# Designing a minibinder for a streptococcal thioredoxin family protein

A tryptophan sits in a loop just ahead of the paired cysteines of our target, a thioredoxin family protein from Streptococcus. A 64-residue minibinder meets this site with its strands and loops. Every structure and binding effect here is computed, not measured.

Target sequence: MKKWQATVLVCASLVCLSACKNQTTSETDKQNADKQAKVSSQMAKQGEAVPDFELMGVDGKTYRLSDYKGKKVYLKFWASWCSICLASLPDTDELAKEASDDYVILTVVSPGQKGEQSEEAFKKWYQGLDYKDLPVLLDPSGQLLASYGVRSYPTQAFIDKEGKLVKTQPGFMDKETILQMLKNID

Starting binder: QKYKFYYQFTLYDDEGDMIASLSVFKTDDGEIVLFFSRVPGYEGYPNLEERLFEKYRKFLEENQ

Each trial makes swaps in the working design, the best binder so far, which at first is the starting sequence.

## Trial 1: F5L/Q8V/P40E

Problem: On the binder's first strand, F5 rests against target F172 and Q8 hydrogen-bonds to its backbone. Binder loop residue P40 lies against target W81 and G115. What verdict would you give F5L/Q8V/P40E?

Solution: Strongly unfavourable; predicted binding falls sharply, and the binder has no reliable placement. Losing an aromatic ring, a hydrogen-bonding amide or a rigid proline could each hurt, but this trial cannot separate them.

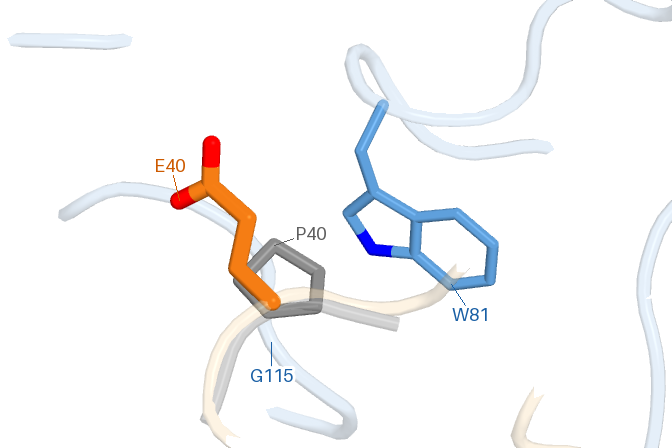
P40E beside target W81 and G115, with the old side chain gray, the new one orange and target residues blue. Throughout, dashed lines are the polar contacts of just the one model drawn; some don't hold up in repeat predictions, and the text doesn't count them.

## Trial 2: Y12R

Problem: Binder Y12, on the first strand, only grazes target R151 and S152. Does Y12R make the binder stickier?

Solution: No, it is predicted to be less sticky. The binder shifts, R12 hydrogen-bonds to the backbone of target R151, and binder D17 settles against target K114. These gains do not explain the decline, though a positive charge beside R151 may be unwelcome.

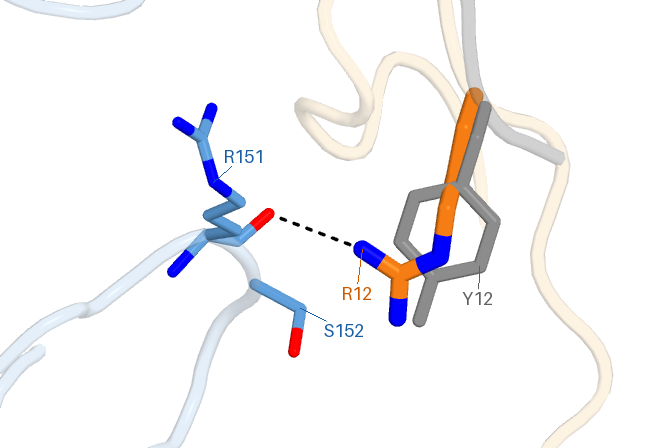
Y12R with target R151 and S152.

## Trial 3: Y12D

Problem: Take the same binder tyrosine, at the fringe of target R151 and S152. Would Y12D be expected to raise or lower binding?

Solution: Neither; binding likely stays about level. D12 finds no lasting partner, so the opposite charge earns no salt bridge. The binder shifts, and its I32 and L34 meet target A6 and T7, near the chain's start, without evident benefit.

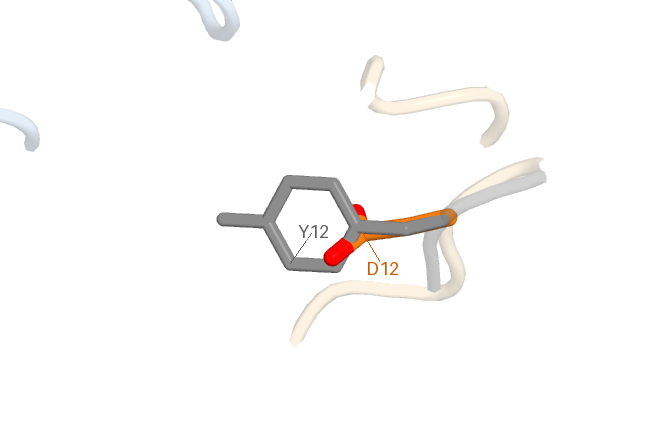
Y12D, with no target residue near enough to draw.

## Trial 4: Y12K/F35M/R38Y

Problem: Binder Y12 skims target R151 and S152. On the third strand, F35 covers target S83, I84 and A87, while R38 brushes target W81. Up, down or flat: what is predicted for Y12K/F35M/R38Y?

Solution: Down. K12 makes no stable contact, M35 covers the same helical patch, and Y38 still only brushes W81. With contacts so little changed, neither the cause nor the responsible swap is clear.

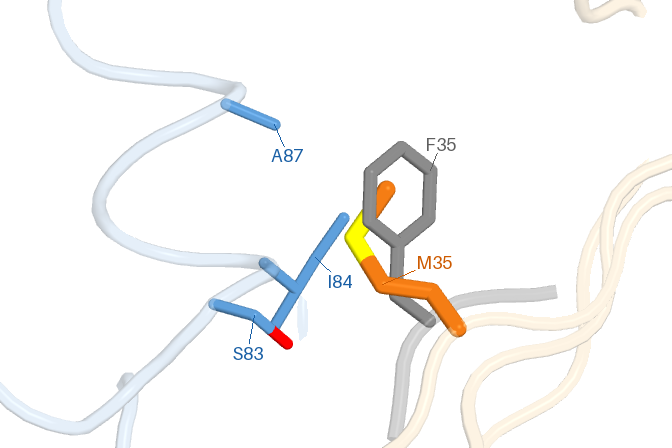
F35M with target S83, I84 and A87.

## Trial 5: E15N

Problem: Binder E15, in a loop, hydrogen-bonds through its backbone to target R151. Quickly, does E15N improve binding?

Solution: No, predicted binding stays about the same. N15 keeps the bond, which belongs to the main chain and apparently does not need glutamate's charge.

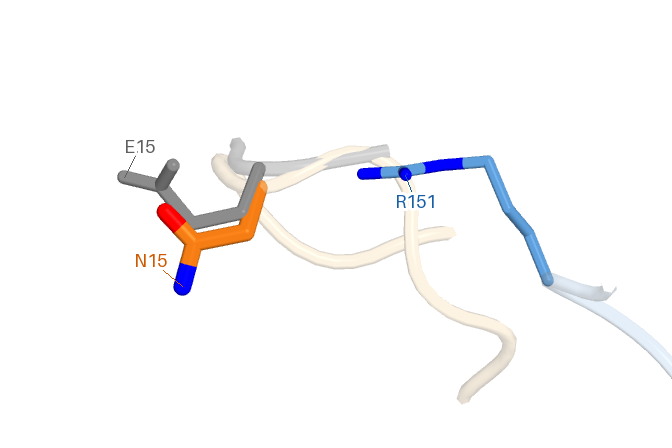
E15N with target R151.

## Trial 6: F36Q

Problem: Binder F36, on the third strand, offers a backbone hydrogen bond to target S83. How would you judge F36Q?

Solution: Neutral; modelled binding is flat. Q36 makes the same bond. Neighbouring side chains on a strand point in opposite directions, so with F35 facing the target, this ring probably contributes little to the interface.

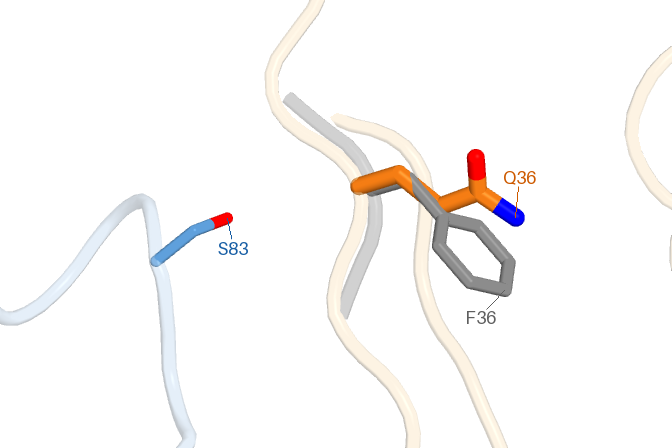
F36Q with target S83.

## Trial 7: K2Y/Y12N/G16Q

Problem: Binder K2, near the chain's start, has no regular partner. Y12 lightly touches target R151 and S152, and loop residue G16 just reaches R151. Does K2Y/Y12N/G16Q give a stickier binder?

Solution: No, a less sticky one, by prediction. Y2 and N12 hold no lasting contact, and Q16 remains marginal. Glycine permits turns that other residues resist, so the loop may be strained, but no swap is isolated.

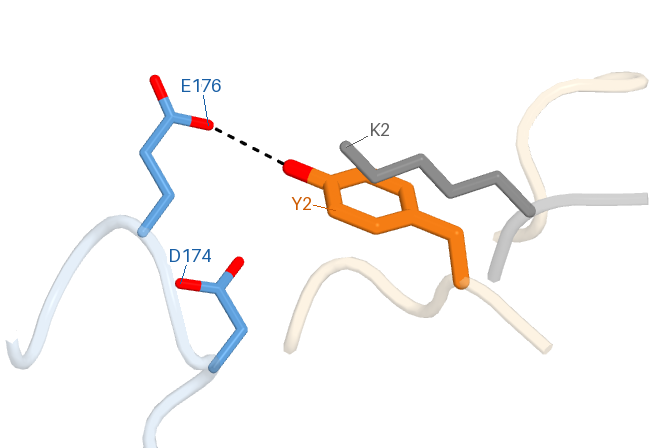
K2Y with target D174 and E176.

## Trial 8: P40K

Problem: Binder P40 nestles against target W81 and G115. Would you expect P40K to raise or lower binding?

Solution: Lower it greatly, most likely. The binder no longer settles into a trustworthy position. Proline probably both stiffens its loop and gives the tryptophan a compact nonpolar partner, which a flexible, charged chain cannot do. That also fits the glutamate of trial 1.

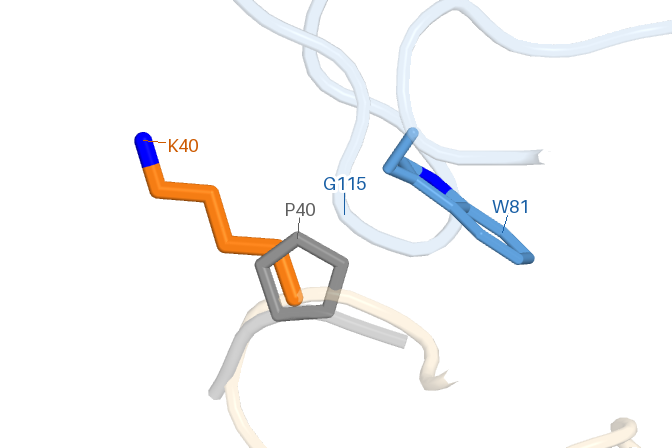
P40K with target W81 and G115.

## Trial 9: M18I

Problem: Binder M18, in a loop, leans on target W81 and S152 and shares a main-chain hydrogen bond with target R151. Does M18I send binding up, down or nowhere?

Solution: Down, as computed. I18 touches W81, R151, S152 and Y153, but the main-chain bond disappears. So do the links to R151 from binder E15, a hydrogen bond, and D17, a salt bridge. Isoleucine branches close to the backbone and may distort a loop that slender methionine suits.

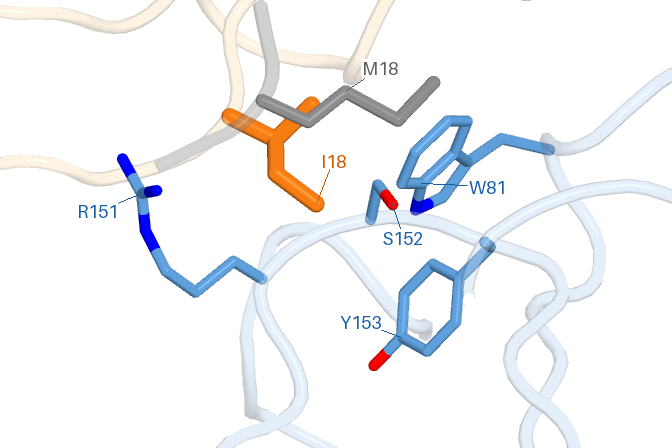
M18I with target W81, R151, S152 and Y153.

## Trial 10: F35W

Problem: Binder F35 lies across S83, I84 and A87 of a target helix. At a glance, does F35W bind better?

Solution: No, it is predicted to bind worse. W35 keeps S83 and A87 but loses I84, and binder S37 stops pressing on target W81. The larger ring seems to fit poorly, perhaps nudging the strand out of place.

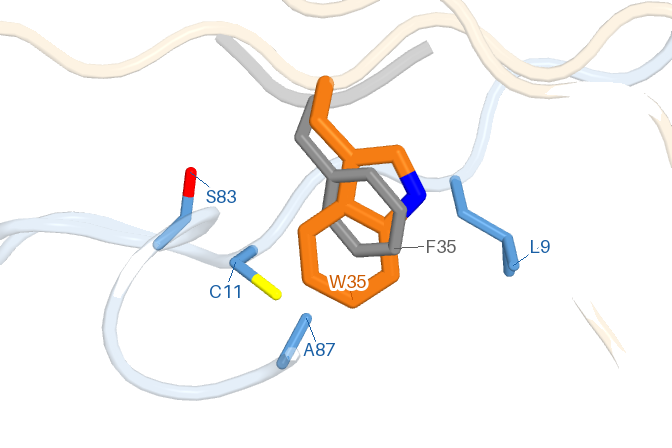
F35W with target L9, C11, S83 and A87.

## Trial 11: V39A

Problem: Binder V39, in the loop after the third strand, touches target W81. What is your verdict on V39A?

Solution: Neutral; expected binding holds level. A39 still reaches W81, and binder D17 adds packing against target K114. A methyl group appears sufficient here.

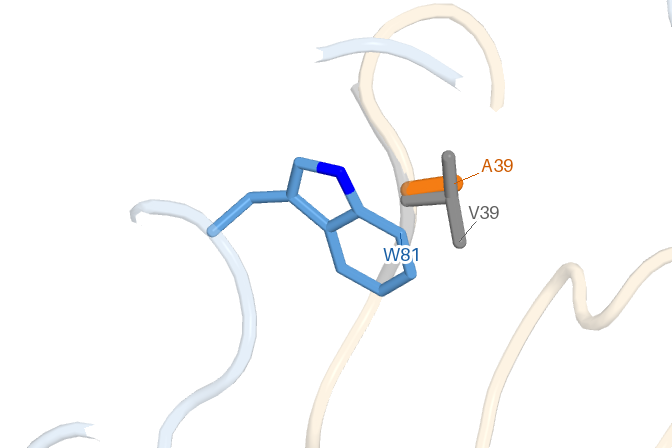
V39A with target W81.

## Trial 12: S21M

Problem: Binder S21, on the second strand, makes no consistent contact with the target. Is the binder stickier with S21M?

Solution: Yes, stickier in the prediction, and this becomes the working design. M21 reaches target W81, C82, S152 and Y153, probably filling a largely nonpolar space that serine leaves empty.

The binder also shifts. Its Y6 replaces F5 against target F172, and Y12 now rests on target R151 and hydrogen-bonds to its backbone, while binder E15 and D17 lose their bonds to that arginine.

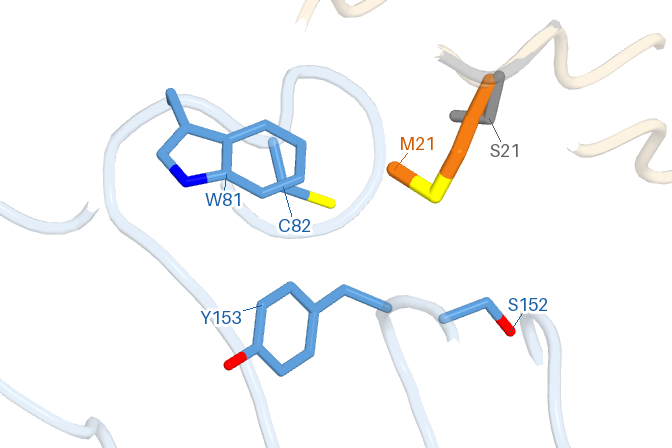
S21M with target W81, C82, S152 and Y153.

## Trial 13: M18E/L34Y/E50M

Problem: Binder M18 now contacts target W81, K114, R151, S152 and Y153. L34, on the third strand, and E50, in the binder's helix, have no steady target partners. Should M18E/L34Y/E50M raise or lower binding?

Solution: Lower it, most likely. The binder moves, and E18 hydrogen-bonds to the backbones of R151 and Y153 but packs only against S152. Binder E15 and D17 regain their bonds to R151, whereas Y12 loses its bond and M21 leaves S152. Y34 and M50 remain unengaged. Lost nonpolar cover over W81 may outweigh the polar gains, though the other swaps could affect the fold.

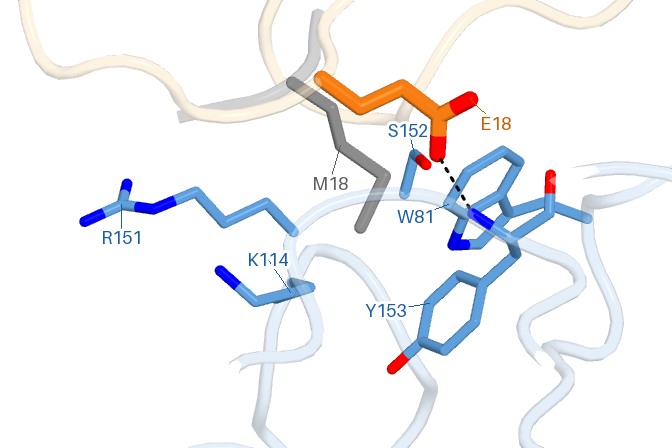
M18E with target W81, K114, R151, S152 and Y153.

## Trial 14: F5Y/M21L/V33L

Problem: Binder M21 sits against target W81, C82, S152 and Y153. Strand residues F5 and V33 make no sustained target contact. Up, down or flat for F5Y/M21L/V33L?

Solution: Up, by prediction, and all three swaps enter the working design. L21 keeps W81 and Y153, while Y5 and L33 stay out of contact. Binder Q8 and T10 gain hydrogen bonds to target S152, and S37 gains one to the backbone of W81. Compact leucine may let the sheet seat better, but the credit cannot be assigned to one swap.

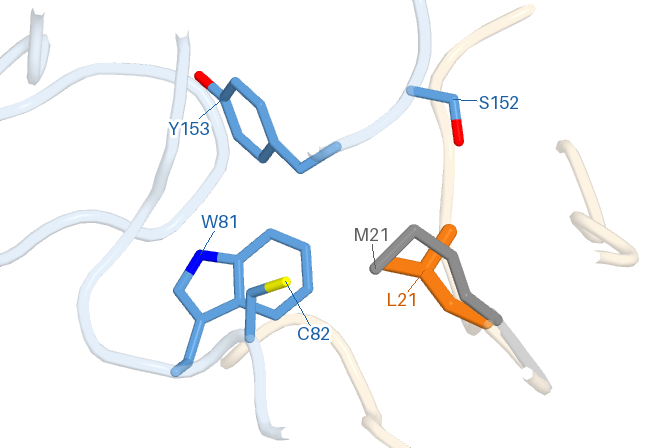
M21L with target W81, C82, S152 and Y153.

## Trial 15: T10S/Y12Q/S37V

Problem: Binder T10 hydrogen-bonds to target S152, and Y12 lies on target R151, bonded to its backbone. S37, on the third strand, touches target W81 and hydrogen-bonds to it and S83. Does T10S/Y12Q/S37V help binding?

Solution: No, predicted binding is far worse. S10 and Q12 lose their hold, and V37, lacking a hydroxyl, keeps only the packing on W81. Binder M18, L21 and F35 also let go of target K114, Y153 and A87, respectively. Stripping hydrogen bonds from both sides of the site probably loosens the whole sheet, though each swap's share is unknown.

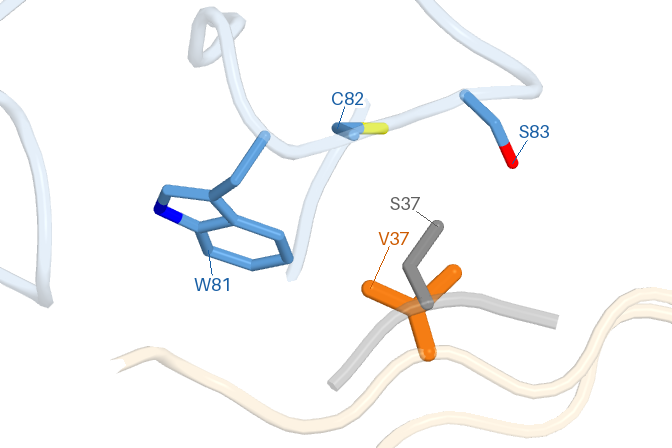
S37V with target W81, C82 and S83.

## Trial 16: S23D

Problem: Binder S23, on the second strand, rests against target I84. What verdict does S23D deserve?

Solution: Favourable; computed binding goes up, and the swap joins the working design. D23 still touches I84, while binder F35 loses target A87 and S37 loses its bond to the backbone of W81. Aspartate is no obvious partner for isoleucine, and the contacts leave this gain unexplained.

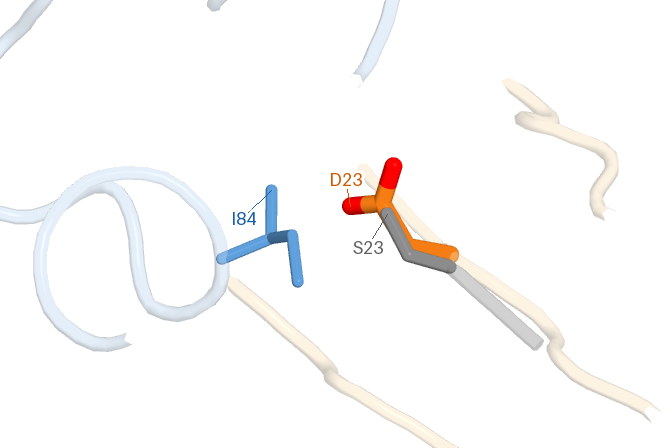
S23D with target I84.

## What this target wants from a binder

The best design carries F5Y/S21L/S23D/V33L. It is predicted to bind far better than the start, with a confidently modelled interface.

Final binder: QKYKYYYQFTLYDDEGDMIALLDVFKTDDGEILLFFSRVPGYEGYPNLEERLFEKYRKFLEENQ

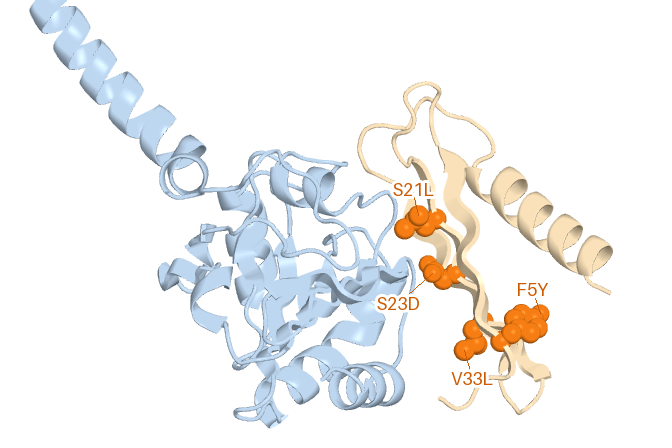
The final complex, target pale blue and binder pale orange, with side chains that differ from the start as orange spheres.

The predictions favour nonpolar cover around target W81: methionine at binder position 18, leucine or methionine at 21, proline at 40, and valine or alanine at 39. Against target I84, the best design places F25, F35 and the less easily explained D23. Binder Y3, Y6 and F25 gather around target F172, although none of them is varied here.

Polar contacts frame this core. Binder S37 and the backbone of F36 hydrogen-bond to target S83, Q8 to S152 and Y153, Y12 and the backbone of G16 to R151, and Y3 to D174. Binder D17 forms a salt bridge with target K114. Positions 15 and 36, which bond through their backbones when tested, tolerate amide side chains.

The predictions argue against a charged residue at binder position 40, isoleucine at 18, tryptophan at 35, arginine at 12, and giving up the hydrogen bonds of 10, 12 and 37 together. Above all, they favour filling the space between target W81 and Y153 while preserving the surrounding fit.